# Editing a nanobody against a Bacteroidota tetratricopeptide repeat protein

The starting design was a 123-residue nanobody, modeled against helices and a loop of a tetratricopeptide repeat-containing protein from Bacteroidota.

Target sequence: MNNDRLSHLLAFFEEDPDDPFNIYALATEYLKSDLTKSRVLFENLLQNHPDYLATYYHAAQLYFDLEEMELAKTTYLKGIETATIQKKDKALKELKGAYQLFLDELTED

Starting design: QLQLVETGGGLVKPGGSLRLSCVVSGFNILAYYFAWVRQAPGKELEWVSTIIPLFGFTWYEDSVRGRFTISTDNAKNTLYLQMSSLKPEDTAVYYCARNLYYGGRNLDGLDPWGQGTQVTVSS

Numbering is sequential along each chain, not by antibody convention. The binder's second complementarity-determining region (CDR2) laid Ile52, Leu54, Phe55, Phe57 and Trp59 across a surface including target Phe13, Tyr30 and Leu41. In CDR3, binder residues 100 to 103 reached target Asp18, Asn44 and Asn48.

All structures and binding effects were computed, and none was tested experimentally. Each candidate carried edits to the best binder so far, the incumbent, and was compared with it.

## Tyr33 to Ile, Tyr101 to Ser

Tyr33, in CDR1, grazed target Asn44, while Tyr101 rested against target Asn48. Replacing both was predicted to impair binding. The model could not place the candidate reliably, perhaps because two broad aromatic surfaces were gone.

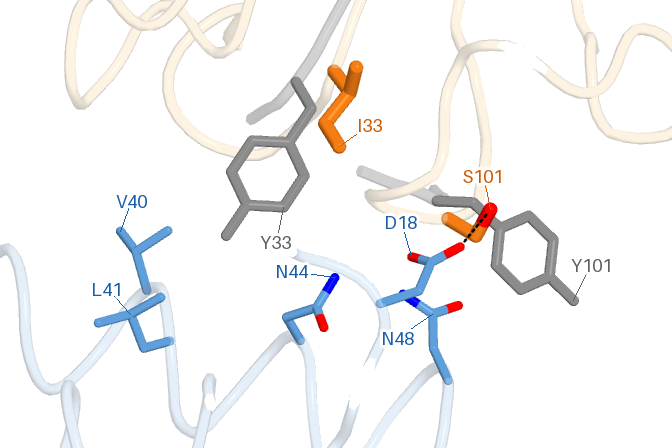
Tyr101 to Ser and Tyr33 to Ile, with old side chains gray, new ones orange, and target residues including Asn44 and Asn48 blue. The close-ups each come from a single predicted structure, whose polar contacts are dashed; the text follows the consensus of the predictions, so the two can differ.

## Ile52 to Met, Phe55 to Lys

Ile52 touched target Phe13, and Phe55 nestled among target Tyr30, Lys37 and Leu41. By the model, this candidate was less likely to bind. Its placement was uncertain, but lysine would plausibly be repelled by target Lys37.

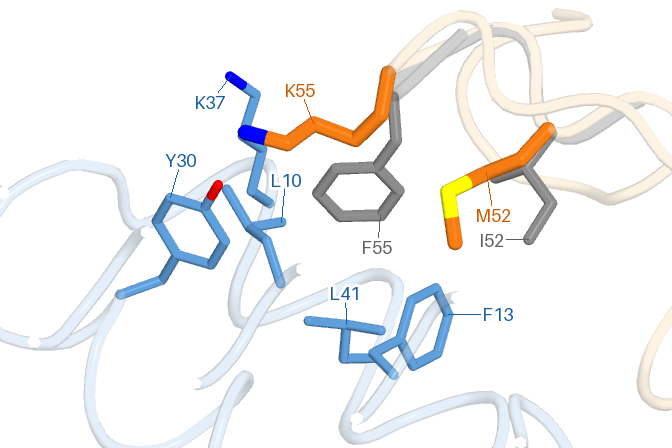
Phe55 to Lys and Ile52 to Met, overlaid on the incumbent's pose near target Phe13 and Lys37.

## Tyr33 to Asn, Phe55 to Asp

Small polar residues replaced the rings beside target Asn44 and Tyr30, respectively. The edits were predicted to impair binding. No dependable complex emerged; burying aspartate beside target Leu41 would probably be costly.

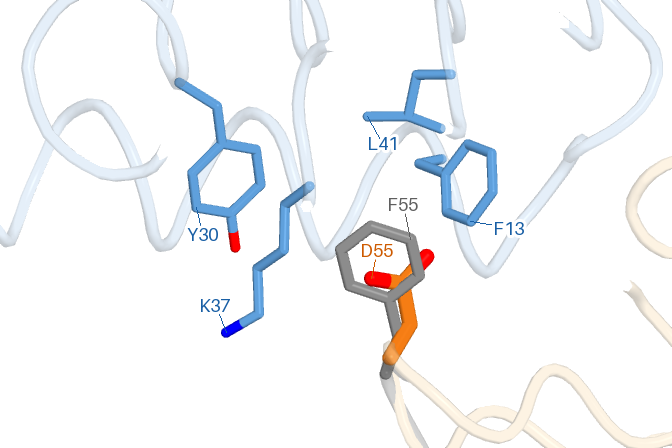
Phe55 to Asp, overlaid on the incumbent's pose near target Tyr30, Lys37 and Leu41.

## Phe34 to Met, Phe55 to Val, Tyr101 to Gly

Phe34, in CDR1, had no consistent target contact, whereas Phe55 met target Leu41 and Tyr101 met target Asn48. The model judged the candidate less likely to bind and left its contacts unresolved. Valine, although hydrophobic, may have been too short to replace the ring.

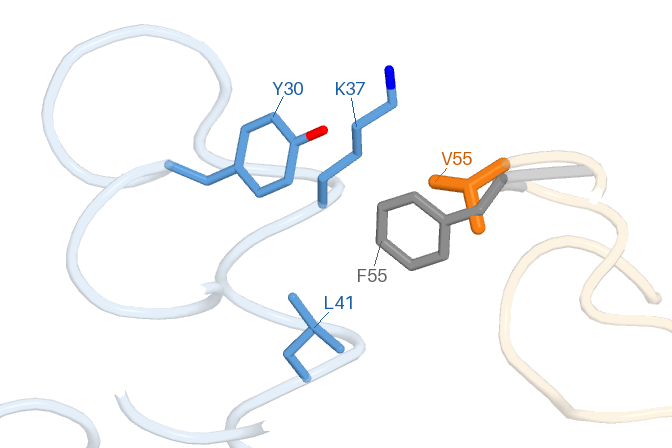
Phe55 to Val, superimposed on the incumbent beside target Tyr30 and Leu41.

## Leu54 to Tyr, Trp59 to Lys, Tyr102 to Phe

Leu54 touched target Lys37 and Val40. Trp59 covered target Glu14 and Pro17, hydrogen-bonding to the former's backbone, and Tyr102 lay among target Phe13, Pro17, Ile23, Leu41 and Asn44. Together the edits were predicted to impair binding. The pose was uncertain, possibly because flexible lysine could not reproduce tryptophan's flat face.

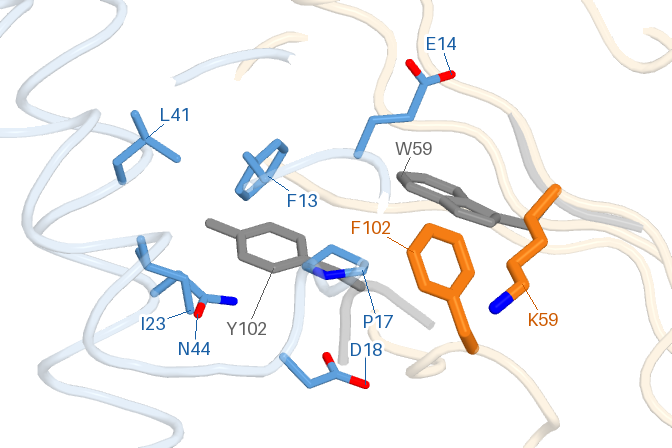
Tyr102 to Phe and Trp59 to Lys, superimposed on the incumbent near target Glu14 and Pro17.

## Leu54 to Asp, Phe57 to Ile

Leu54 leaned on target Lys37 and Val40, and Phe57 on target Leu10, Phe13 and Glu14. Binding became less likely, by the model. No reliable contacts were available, but aspartate may have suited the nonpolar target Val40 poorly.

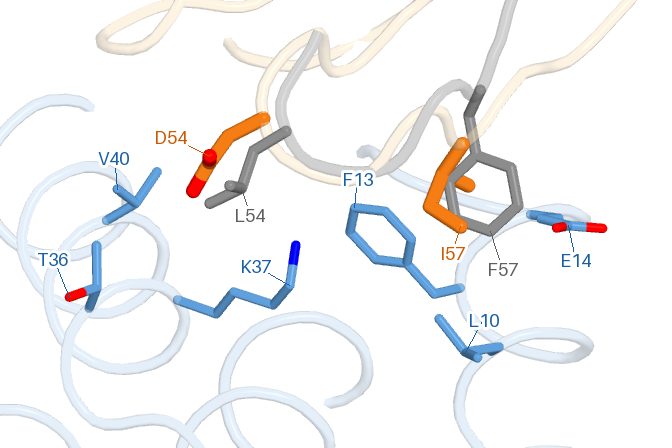
Phe57 to Ile and Leu54 to Asp near target Phe13, Lys37 and Val40.

## Phe55 to Trp, Trp59 to Lys, Gly103 to Asn

Phe55 adjoined target Tyr30, Trp59 covered target Pro17, and the Gly103 backbone hydrogen-bonded to target Asp18. The prediction was impaired binding, without a settled pose. Crowding at 55 or 103, or losing the ring at 59, could each have contributed.

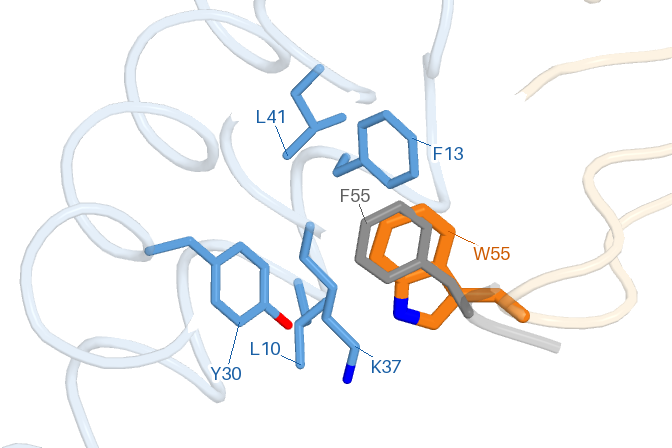
Phe55 to Trp beside target Tyr30, Lys37 and Leu41.

## Phe55 to Ala, Leu100 to Asp, Tyr102 to Arg

Phe55 and Tyr102 both touched target Leu41, while the Leu100 backbone hydrogen-bonded to target Asn44 and Asn48. This candidate was less likely to bind, by the model, and its orientation was unclear. Alanine may have left a gap, although no edit could be blamed individually.

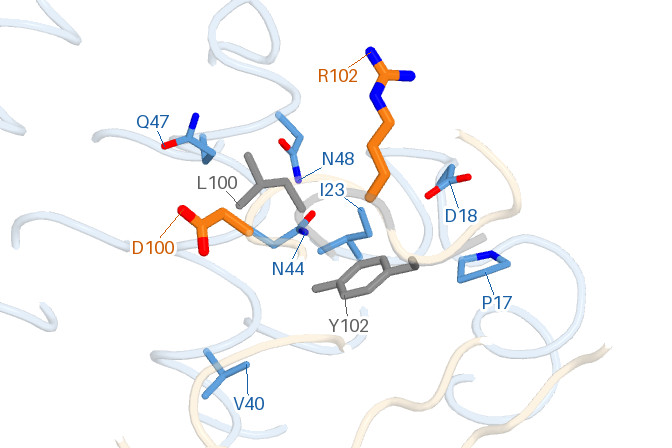
Tyr102 to Arg and Leu100 to Asp, overlaid on the incumbent near target Asp18 and Asn44.

## Phe57 to Asp, Tyr102 to Met

Both original rings contacted target Phe13. Exchanging them was predicted to impair binding. The new contacts could not be established, but aspartate at 57 might have been repelled by target Glu14.

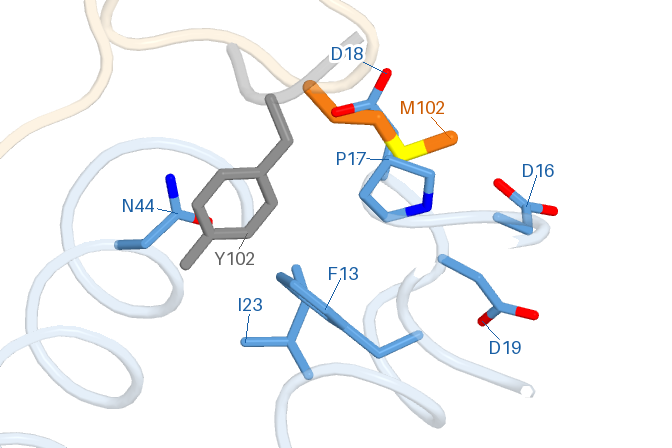
Tyr102 to Met, placed in the incumbent's pose near target Phe13, Pro17 and Ile23.

## Phe57 to Arg, Trp59 to Arg, Tyr102 to Gln

Between them, these aromatic residues covered target Phe13, Glu14 and Pro17. The model rated the candidate less likely to bind and found no convincing arrangement. Three polar replacements probably sacrificed too much hydrophobic contact. The starting design remained the incumbent.

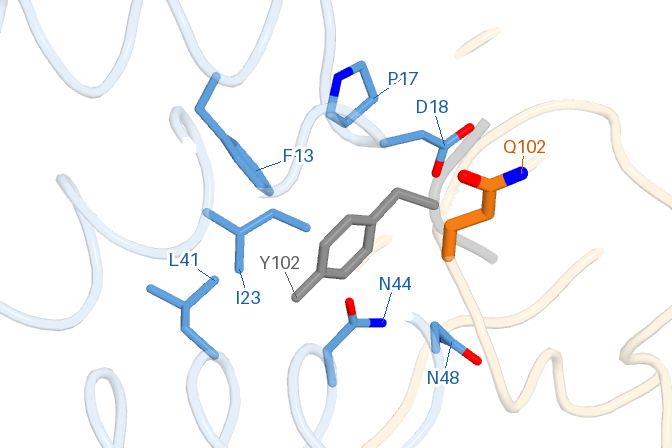
Tyr102 to Gln, placed in the incumbent's pose near target Pro17, Asp18 and Asn44.

## Leu54 to Ile, Tyr101 to Gln

Leu54 sat against target Lys37 and Val40, and Tyr101 against target Asn48. These edits were predicted to improve binding, and both were carried forward.

Ile54 kept leucine's contacts and added target Thr36. Gln101 only brushed target Asn48, and binder Leu100 lost its backbone hydrogen bond to target Asn44. Isoleucine, which branches closer to the backbone, may have fitted the helix well enough to offset those losses.

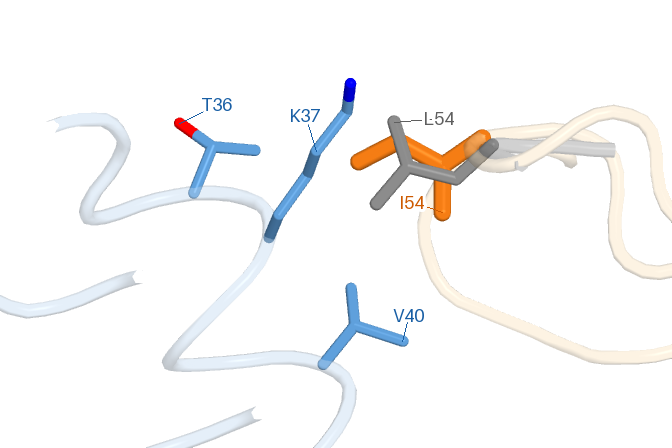
Leu54 to Ile beside target Thr36, Lys37 and Val40.

## Phe57 to Leu, Tyr102 to Arg, Gly109 to Asn

Phe57 touched target Leu10, Phe13 and Glu14. Tyr102 now met target Pro17, Asp18, Ile23 and Asn44, hydrogen-bonding to the Asp18 backbone, while Gly109, in CDR3, had no regular partner. By the model, the candidate was more likely to bind, and it became the incumbent.

Leu57 retained target Phe13 and Glu14, Arg102 merely skimmed target Asp18, and Asn109 made no lasting contact. Arginine's charge might suit this acidic target, but the contacts did not explain the gain.

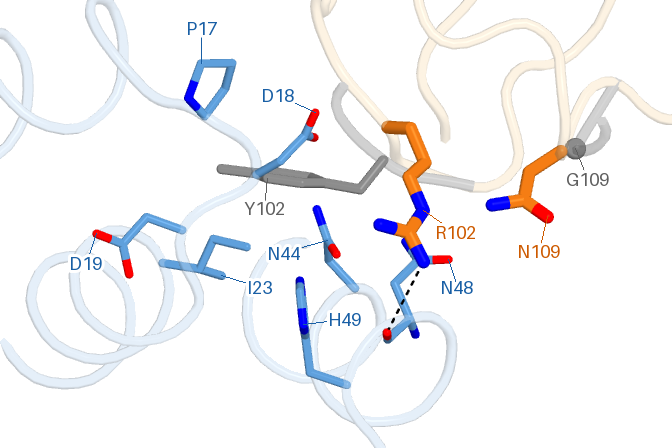
Tyr102 to Arg and Gly109 to Asn near target Asp18, Asn44 and Asn48.

## Leu30 to Asn, Gln101 to Tyr

Leu30, in CDR1, grazed target Val40, and Gln101 lightly touched target Asp18, Asn44 and Asn48. The pair was predicted to improve binding greatly, and both edits were kept.

Asn30 remained peripheral. Tyr101, however, lay along target Val40, Glu43, Asn44 and Gln47, hydrogen-bonding to Glu43 through its side chain and to target Asn44 and Asn48 through its backbone. Binder Asn109 also gained a hydrogen bond to target Asn48. Tyrosine reached much more of the helix than in the starting design, suggesting that its value depended on its neighbors, though it was not tested separately from Asn30.

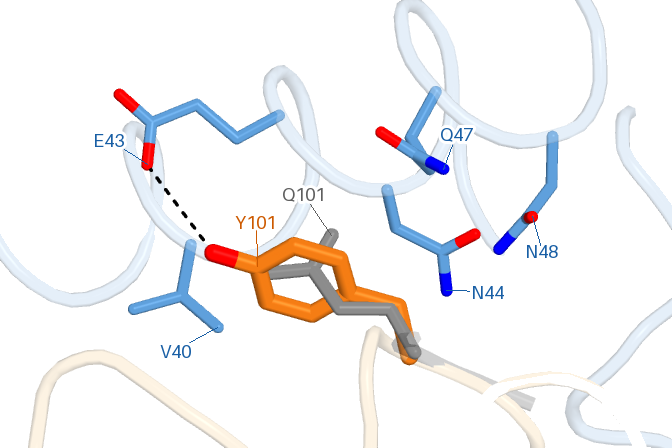
Gln101 to Tyr beside target Val40, Glu43, Asn44, Gln47 and Asn48.

## Phe55 to Glu, Gly103 to Tyr

Phe55 still sat among target Tyr30, Lys37 and Leu41, and the Gly103 backbone bonded to target Asp18. The model found this candidate far less likely to bind and could not position it securely. A buried charge and a crowded loop were both plausible causes.

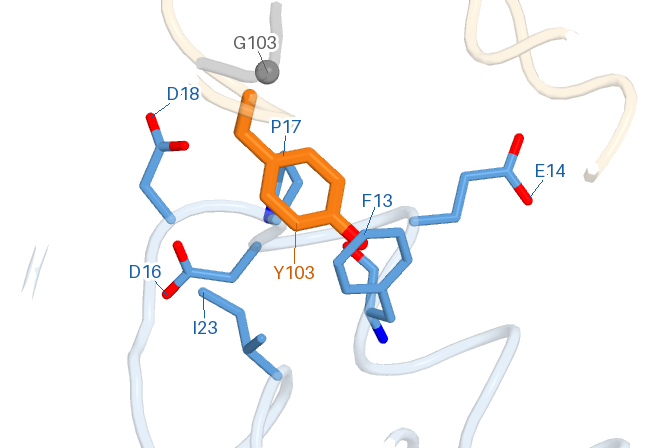
Gly103 to Tyr, overlaid on the incumbent near target Pro17 and Asp18.

## Ile54 to Leu, Arg102 to Gly, Asn106 to Gly

Ile54 contacted target Thr36, Lys37 and Val40. In CDR3, Arg102 now rested on target Asn48, and Asn106 brushed target Asp18. The edits were predicted to impair binding severely.

Leu54 kept the same partners, but Gly102 made only glancing contacts and Gly106 no steady ones. Binder Leu100 lost its hydrogen bond to target Asn48, and binder Tyr101 lost its packing with target Val40 and its bond to target Glu43. The added glycines may have loosened CDR3.

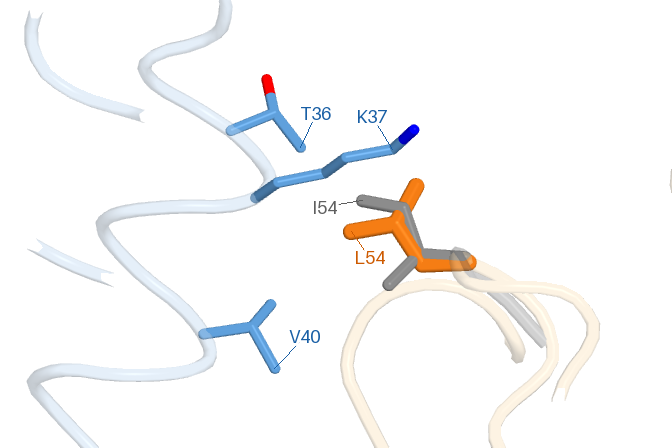
Ile54 to Leu beside target Thr36, Lys37 and Val40.

## Phe55 to Ala, Arg102 to Tyr

Phe55 engaged target Tyr30, Lys37 and Leu41, and Arg102 met target Asn48. Binding was much less likely, by the model, with no trustworthy pose. Alanine probably removed important packing, and tyrosine may no longer have suited the edited CDR3.

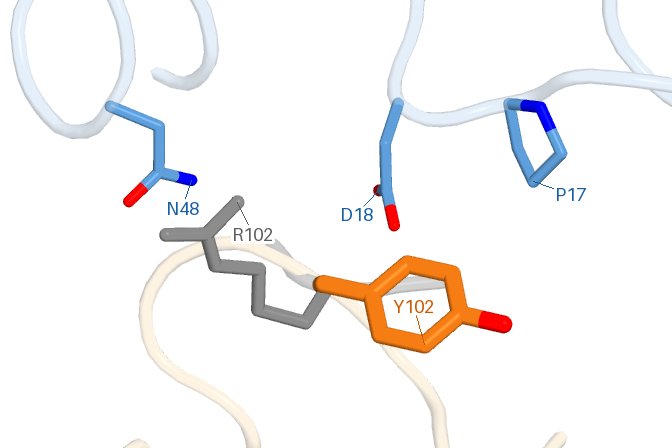
Arg102 to Tyr, superimposed on the incumbent near target Pro17, Asp18 and Asn48.

## Tyr101 to Gly, Arg102 to Phe

Tyr101 spanned the target helix from Val40 to Gln47, with Arg102 against target Asn48. Changing both was predicted to impair binding sharply.

Phe102 contacted target Phe13, Pro17, Ile23, Val40, Leu41 and Asn44, and its backbone bonded to target Asp18, but Gly101 hardly reached the surface. Binder Tyr33 traded a hydrogen bond to target Asn44 for contact with target Val40, and binder Asn109 lost its bond to target Asn48. The new packing apparently could not replace the tyrosine and the surrounding hydrogen bonds.

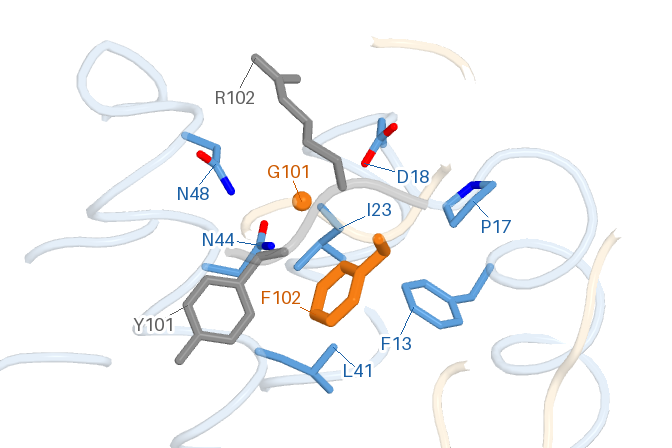
Arg102 to Phe and Tyr101 to Gly near target Phe13, Ile23 and Asn44.

## The final design and the target's preferences

The best design came from the candidate combining Leu30 to Asn with Gln101 to Tyr. It differed from the start by Asn30, Ile54, Leu57, Arg102 and Asn109, had a confidently modeled interface, and was predicted to be far more likely to bind.

Final design: QLQLVETGGGLVKPGGSLRLSCVVSGFNINAYYFAWVRQAPGKELEWVSTIIPIFGLTWYEDSVRGRFTISTDNAKNTLYLQMSSLKPEDTAVYYCARNLYRGGRNLDNLDPWGQGTQVTVSS

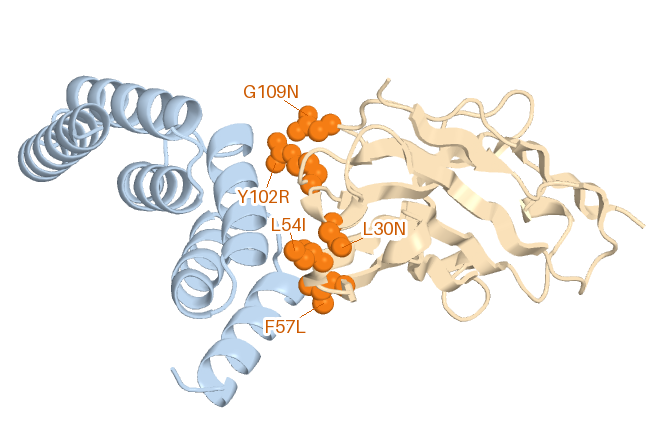
The final complex, with the target pale blue, the binder pale orange, and side chains differing from the start as orange spheres.

The predictions favored a hydrophobic CDR2: Ile52 and Leu57 against target Phe13, a branched aliphatic residue at 54 against target Val40, Phe55 among target Tyr30, Lys37 and Leu41, and Trp59 over target Glu14 and Pro17. Elsewhere they favored hydrogen bonds, from Tyr101 to target Glu43, Asn44 and Asn48, from Tyr33 to target Asn44, from Asn109 and the Leu100 backbone to target Asn48, and from the Gly103 backbone to target Asp18. Position 102 accepted arginine and did not require a ring.

Because edits always came in groups, preferences at single positions remained inferences. Within that limit, the predictions argued against replacing binder Phe55, placing charges at 54, 57 or 59, enlarging Gly103, or introducing glycine at 101 or 102.